The binder covers a surface of a gammaproteobacterial DUF2314 domain-containing protein where a loop rich in charged residues lies beside a largely helical patch of aliphatic, aromatic and polar side chains. All structures and binding effects described here are computed, and experiments might show something different.

Target sequence: MRPFLIAPLLALGLTTFHASARDTNEVVTADRQDPAVSAAVRQAQAGLTEFLALAAKPPANTRDFKVQVMAEDSNGIETFWITPFRALEQGFIGTVANEPRVVKSVTWGQQLRFTREQITDWGYLKNGRQVGSFTICALFKNMPAEQVEYYRSQHGFDC

Starting design, a three-helix minibinder of 65 residues: MTDDEWRAVLRRGPEVLIEEIEAAARAGDPDYRERLYGIQDALLLGRPYTPEQREELARVVRARQ

Structure prediction before any mutation:
Amino acid sequence: MRPFLIAPLLALGLTTFHASARDTNEVVTADRQDPAVSAAVRQAQAGLTEFLALAAKPPANTRDFKVQVMAEDSNGIETFWITPFRALEQGFIGTVANEPRVVKSVTWGQQLRFTREQITDWGYLKNGRQVGSFTICALFKNMPAEQVEYYRSQHGFDC
Amino acid sequence: MTDDEWRAVLRRGPEVLIEEIEAAARAGDPDYRERLYGIQDALLLGRPYTPEQREELARVVRARQ
């Protein structure tokens, strides 16, 4: 099943779900078809309402609130990390924190407007430990144990 | 390197690029390994790349093809 079609969906009024540029779609689709990545997105979606409430009123021992957002243009579909971000009357606005690899309509450092339905992951630091960031944890399977331990010890990941 | 060339490097995807970086790091000296792991941090944590990092990652990709 293609994770791209999963993207606009969401249980809480998440309300929603949601293509063949073969080489671009195959790369993005292959990443999204990975069972670990699909499970990570579902886990993030299940916790999103609680996360957004926490991000709106952050406790003192938390920082670095971020969301991962899926966007699409004529060049393909891709996710980006957005931090900082804030809620608007409708939707959200935030700063694109990574370089796009597929879409050309989004650049690093841009202010991007997005909807809750576009959010595929989230994360923050609590007492220096990463909460969320489930799709980053899904990439640890591609690393040797030494590198996973580096991210656990130096960047606070417990996955 | 042009933006299109750089996007072609990144378009390989994070799983593939991590595997290529790890293979190159295993074969390299400690200074090279440290630079490659800096590139991996940018890839994994969603940070921008310096021009030097872009060129170095492109070299890793070309050497593995």

Each mutant is made from, and compared with, the best design so far, called the baseline. Edits always refer to binder positions.

Should the binder carry Y37S, its affinity for the target is predicted to fall. Y37, in helix 2, rests against target Q147, whereas serine finds no lasting partner, and binder L44 also loses its contact with target I136. Serine is probably too short to replace the ring's packing. The starting design remains the baseline.

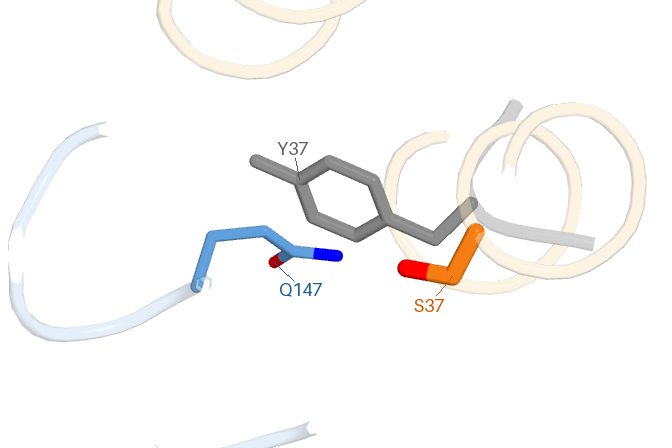
Y37S beside target Q147, with the old side chain in gray, the new one in orange and the target's residues in blue. Throughout, dashed lines are the polar contacts of just the one model drawn; the description keeps to bonds found in a majority of the models.

The computed annotation for P48V is strongly affinity-reducing. P48 lies in the loop after helix 2 and sits against target W108. With valine, the binder cannot be placed reliably, so the new contacts are unknown. Proline may both shape the loop and offer a compact surface to the tryptophan ring, and it is retained.

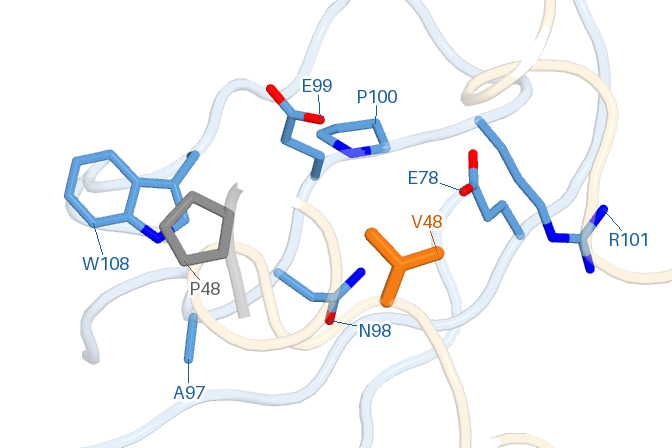
P48V, laid onto the earlier design's pose, near target E99, P100 and W108.

The W6H mutant is expected to bind the target about as well as the baseline. Histidine preserves the hydrogen bond from this helix 1 position to target E99, plausibly because both rings offer an NH donor. The binder shifts, its R33 gaining a salt bridge to target E146 while its L44 leaves target I136, L139 and M143. The edit is not adopted.

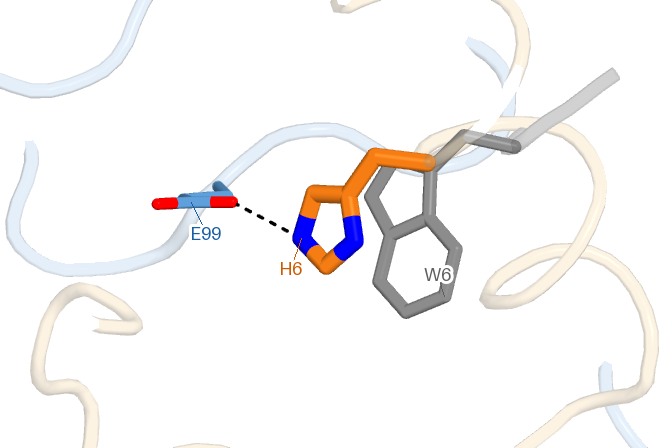
W6H beside target E99.

With L10P/P14R, predicted affinity rises sharply. In helix 1, position 10 exchanges packing against target R101 for a backbone hydrogen bond to it. R14 keeps the contact that P14 has with target L139 and adds a salt bridge to target D31. The binder also repositions, bringing its I18 and I21 to target Q147. This comparison cannot separate the edits, and both enter the baseline.

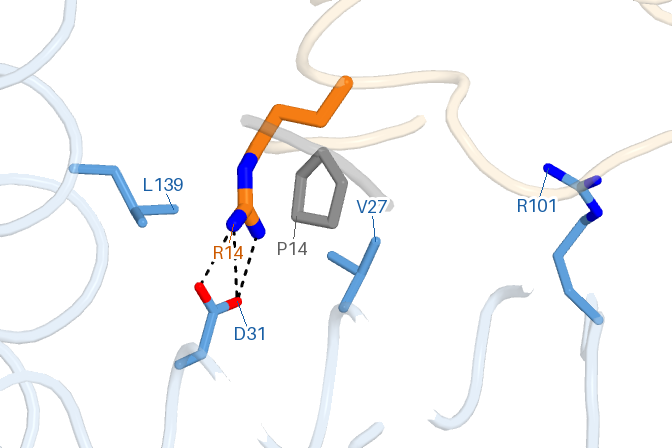
P14R among target V27, D31, R101 and L139.

R14E/I18M is annotated as affinity-neutral in the prediction. Glutamate gives up the contacts of R14 with target D31 and L139, while M18, a turn further along helix 1, reproduces those of isoleucine with target M143, P144 and Q147. The contacts do not explain why the loss is tolerated; the salt bridge may be dispensable, or methionine may compensate. The baseline is unchanged.

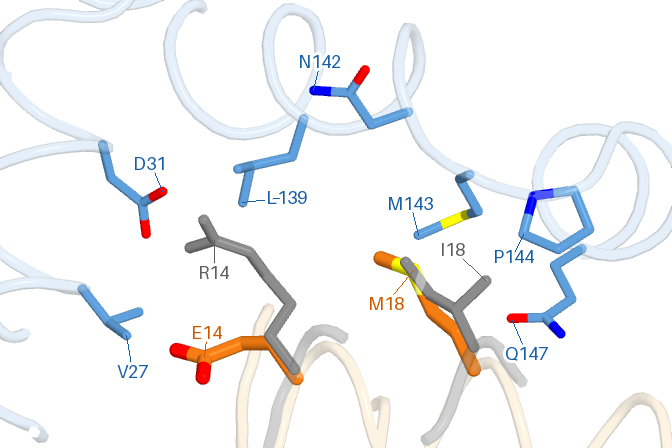
R14E/I18M with target D31, L139, M143, P144 and Q147.

The I18Y/I21N mutant is predicted to bind about as avidly as the baseline. Y18 retains the packing against target M143 and P144 and the backbone hydrogen bond to Q147, and also reaches target N142. N21 touches target Q147 as isoleucine does, although binder Q40 loses its packing against target Y151. This stretch of helix 1 appears to accept varied side chains. Neither edit is carried forward.

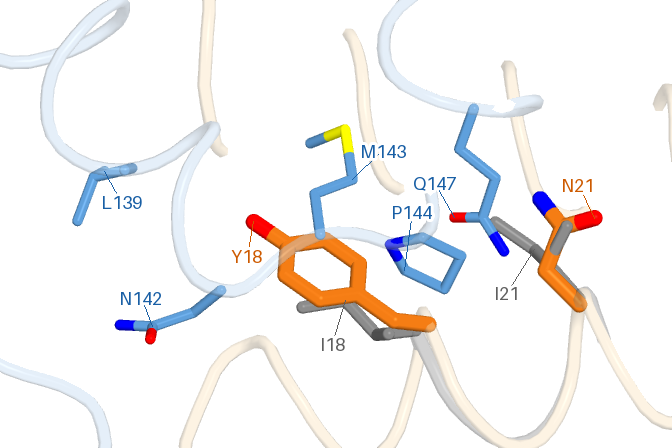
I18Y/I21N with target N142, M143, P144 and Q147.

Should the binder carry R33K/R54K, its modelled affinity rises. R33, in helix 2, has no stable partner, but K33 forms a salt bridge with target E146. In helix 3, K54 maintains arginine's bridge to target E99. Elsewhere, binder L45 gains target I136 and binder Y49 leaves target E99. The new charge pair is a plausible contributor, though neither edit is tested alone. Both join the baseline.

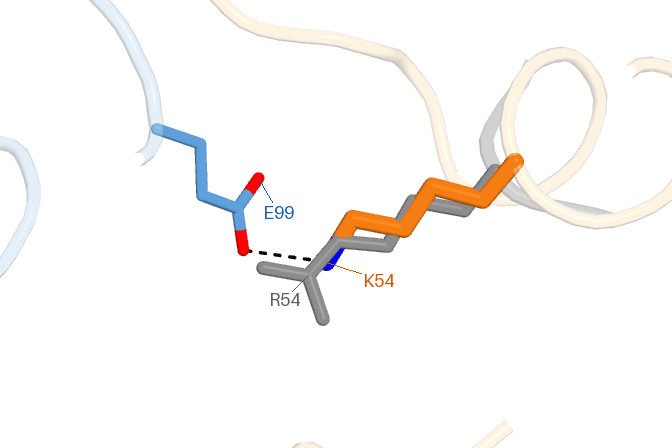
R54K beside target E99.

The predicted annotation for I21S/P48W is strongly affinity-reducing. Serine only grazes target Q147, where isoleucine packs, while W48 keeps proline's contact with target W108 and extends to E99. Binder R14 loses its bridge to target D31, and binder L45 leaves target I136. A bulkier loop residue may disturb the wider fit, but lost packing at position 21 could also matter. Both edits are discarded.

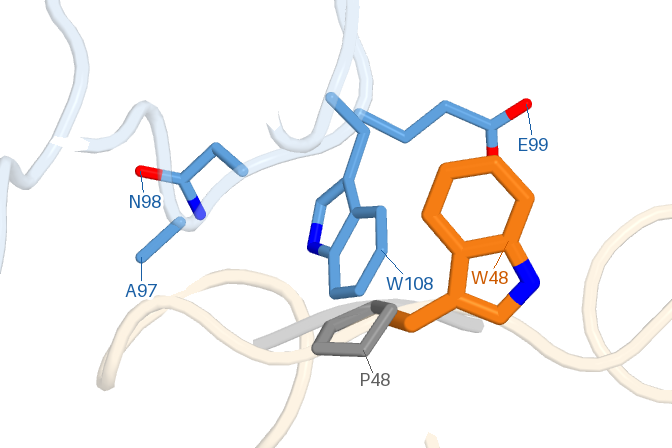
P48W with target A97, N98, E99 and W108.

The R14P mutant is expected to bind less avidly than the baseline. Restoring proline removes the salt bridge to target D31 and most of the contact with L139, and the binder shifts so that its I18 leaves target P144. Since R14E/I18M loses these position 14 contacts without an evident cost, proline's constraint on the helix backbone may be part of the penalty. R14 stays.

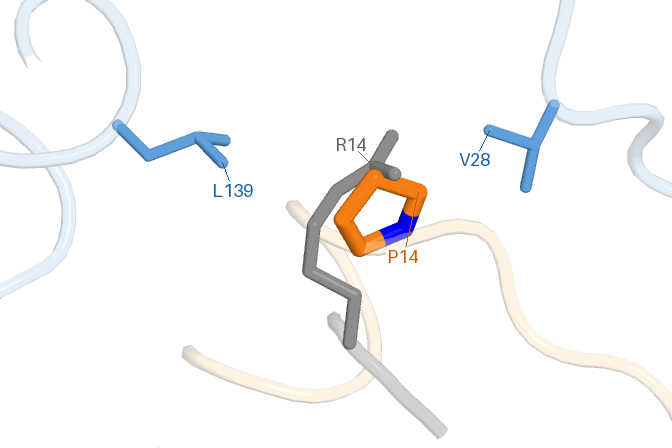
R14P near target V28 and L139, with the old binder laid onto the new pose.

If the binder carries Y37W/R47K, its predicted affinity falls steeply. W37 keeps tyrosine's packing against target Q147 and Y150 and adds Y151. In the binder's loop, K47 only skims target A97, N98 and H155, just as arginine does. These contacts do not account for the drop, and the pair is set aside.

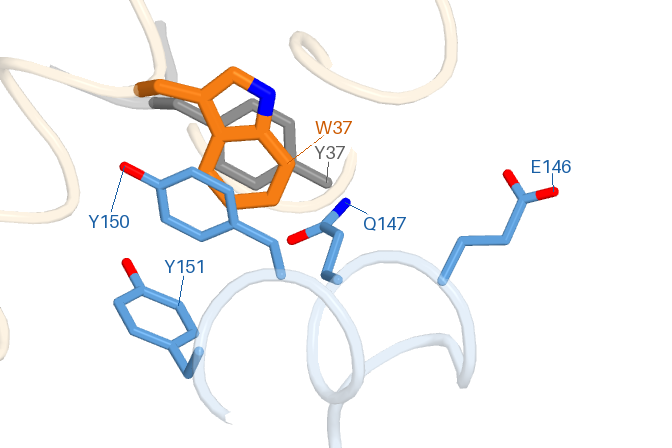
Y37W with target E146, Q147, Y150 and Y151.

The computed annotation for P10L is affinity-enhancing. Leucine replaces proline's backbone hydrogen bond to target R101 with packing against E99 and R101. Nearby, binder D4 regains a salt bridge to target K104, and binder W6 a hydrogen bond to target E99. Leucine probably suits both the helix and the aliphatic stems of these charged target residues. The reversion enters the baseline and suggests that P14R drives the earlier gain from L10P/P14R.

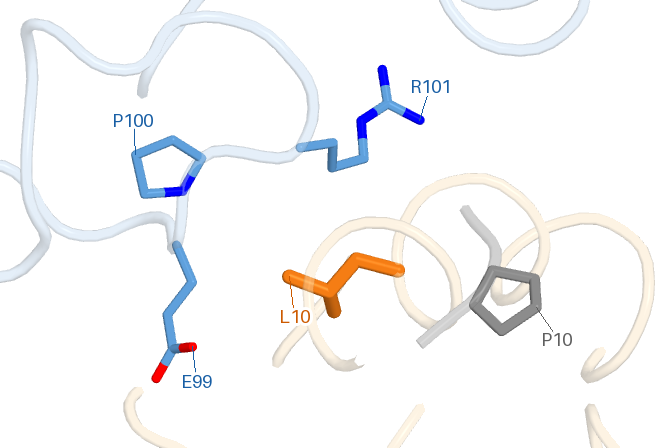
P10L with target E99, P100 and R101, the old binder laid onto the new pose.

The L10F/R14D mutant is predicted to bind far less avidly than the baseline. F10 engages target R101 but lacks leucine's contact with E99. D14 pairs with target R101, yet leaves L139 and puts a negative charge beside D31, the former partner of binder R14, despite a backbone hydrogen bond there. The binder moves, and its W6 loses the bond to target E99. Repulsion and altered packing may both contribute, and neither edit is kept.

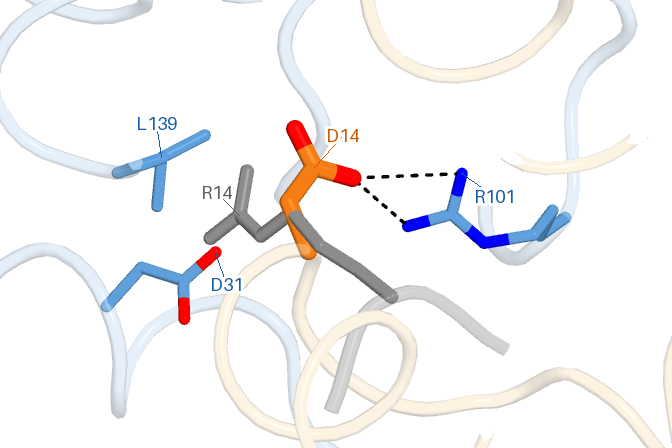
R14D with target D31, R101 and L139, the old binder laid onto the new pose.

Should the binder carry E22M/Y37V, its affinity is expected to fall. E22, in helix 1, lies against target P144 and hydrogen-bonds to Q147, whereas methionine hardly engages either. V37 still meets target Y150 but no longer Q147, and the bridge from binder K33 to target E146 disappears. Both edits loosen contact with target Q147, a possible shared cause. The baseline stands.

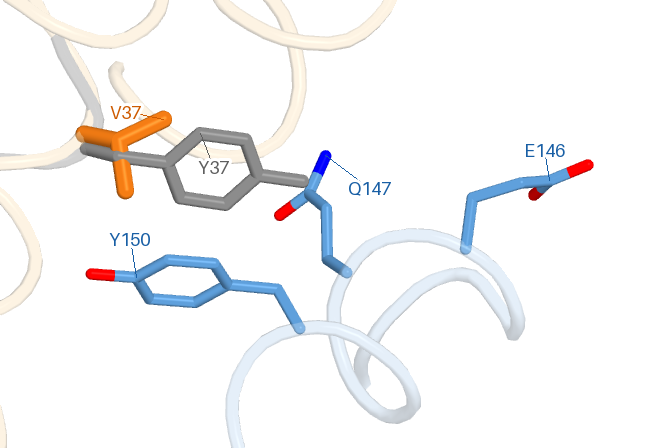
Y37V with target E146, Q147 and Y150.

Q40W/L44I is annotated as strongly affinity-reducing in the prediction. In helix 2, Q40 hydrogen-bonds to target Q147 and Y151; tryptophan stays engaged with Y151 and reaches M143, but gives up the bond to Q147. A turn later, I44 meets target I136 and L139 in place of leucine's partners, M143 and Y151. A large ring and a beta-branched side chain may fit this patch poorly, although their effects cannot be separated. Q40 and L44 are retained.

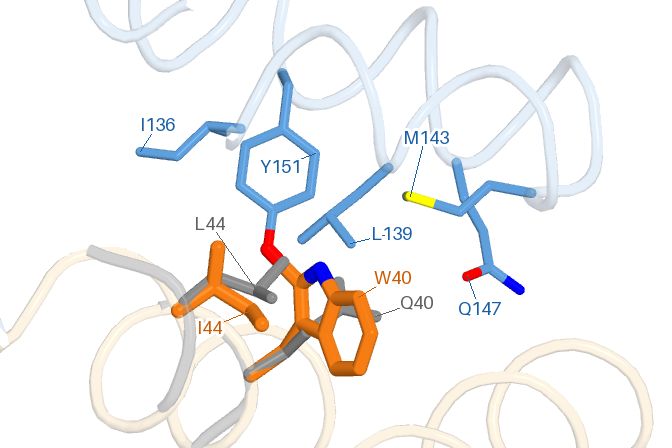
Q40W/L44I with target I136, L139, M143, Q147 and Y151.

The R11D/Y37I mutant is expected to bind less avidly than the baseline. R11, in helix 1, rests on target T24 and R101 and hydrogen-bonds to the R101 backbone; aspartate trades all of this for a salt bridge with R101. I37, like valine, keeps target Y150 but loses Q147. The new charge pair apparently fails to offset the combined losses, and the edits are dropped.

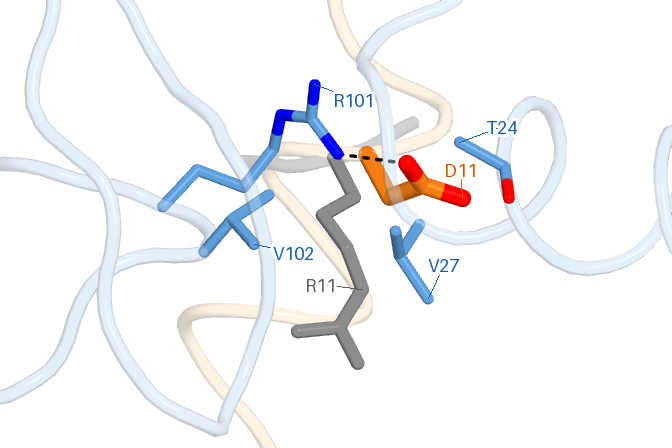
R11D with target T24, V27, R101 and V102.

Should the binder carry A25R/K54R, its modelled affinity holds steady. A25, in helix 1, scarcely reaches target E146, whereas arginine lies against it and forms a salt bridge. R54 pairs with target E99 as lysine does. Binder E22 loses its hydrogen bond to target Q147 and binder L44 leaves target M143, which may cancel any benefit from the added bridge. Neither edit is adopted.

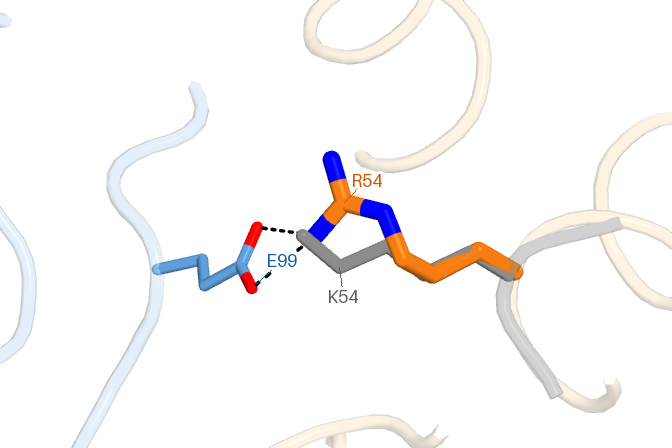
K54R beside target E99.

The computed annotation for R7M/K33F is strongly affinity-reducing. R7, in helix 1, lies along target R101 and K104 and hydrogen-bonds to the backbone of V103, while K33 pairs with target E146. The mutant has no dependable placement, so its contacts are unknown. Neither hydrophobic replacement can supply the original polar interaction, which plausibly loosens two separate parts of the interface. Both basic residues stay.

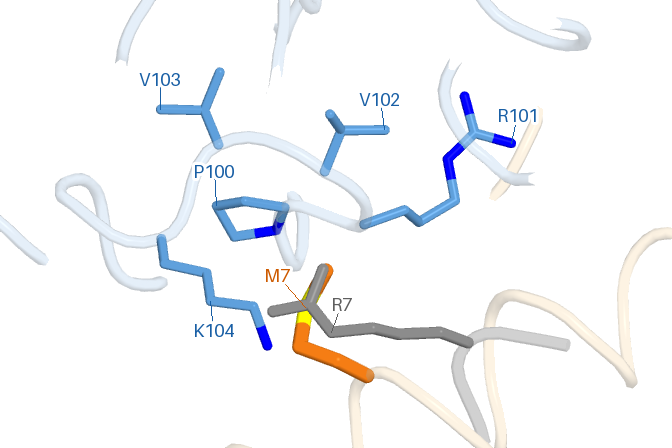
R7M near target R101, V103 and K104.

The L43H/L45T mutant is predicted to bind much less avidly than the baseline. In helix 2, position 43 remains at the fringe of the interface with either side chain. L45 nestles among target I136, Y151, H155 and F157, but threonine keeps only I136, and binder D41 loses its hydrogen bond to target Y150. The shorter, more polar side chain probably underfills this largely aromatic pocket, though a cost from H43 cannot be excluded. The edits are discarded.

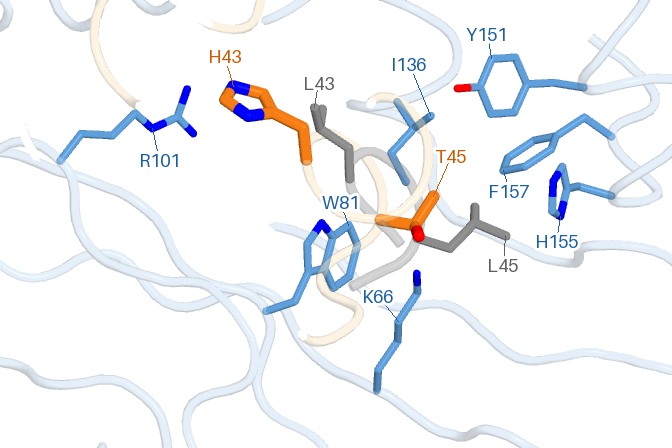
L43H/L45T with target R101, I136, Y151, H155 and F157.

With R11W/G46Y, predicted affinity falls sharply. W11 rests on target V102 and forfeits arginine's contacts with T24 and R101. In the loop, where G46 only brushes target A97 and N98, tyrosine lies against both, as well as K66 and W81, and hydrogen-bonds to K66. Binder L10 also leaves target E99. The losses in helix 1 may outweigh the added contacts, or the loop may need glycine's backbone freedom. Neither edit is kept.

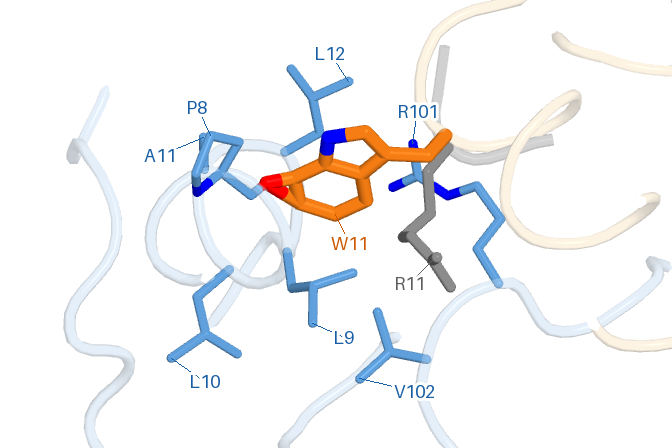
R11W near target R101 and V102.

The best design overall carries P14R/R33K/R54K relative to the start, with leucine restored at position 10. It is predicted to bind far better than the starting design, and its interface is modelled with confidence.

Final design: MTDDEWRAVLRRGREVLIEEIEAAARAGDPDYKERLYGIQDALLLGRPYTPEQKEELARVVRARQ

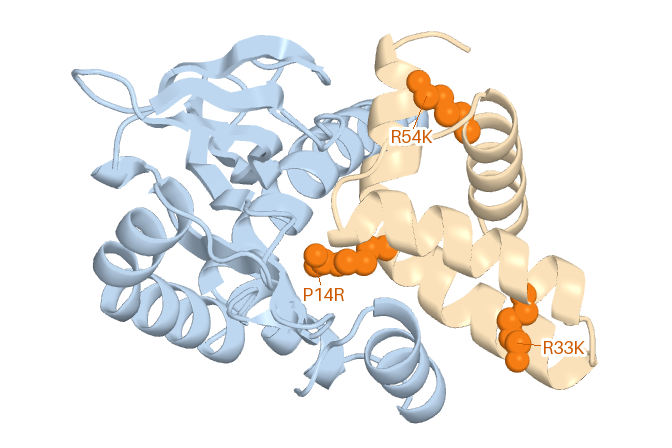
The final complex, with the target in pale blue, the binder in pale orange and the side chains changed by P14R/R33K/R54K as orange spheres.

Against the target's charged loop, the predictions favor a binder that combines polar pairing with aliphatic packing. Binder D4 complements target K104, the arginines at 7 and 11 reach the loop's backbone, and L10 rests on target E99 and R101. Target E99 accepts tryptophan or histidine as a donor at binder position 6, and apparently either lysine or arginine at 54. Arginine at 14 and lysine at 33 are favored opposite target D31 and E146, respectively.

On the helical patch, the predictions favor tyrosine at binder position 37, the hydrogen-bonding side chains of E22, Q40 and D41, and leucines at 44 and 45 against target M143, Y151 and their neighbors. Position 18 appears to tolerate several large hydrophobic residues, while position 48 is best left as proline against target W108. The predictions argue against proline at 10 or 14 and serine at 37. Less certainly, because the edits come in pairs, they also disfavor other replacements at 37, aspartate at 14, beta-branched residues at 44 or 45, bulky rings at 40, 46 or 48, and loss of the basic side chains at 7, 11 and 33.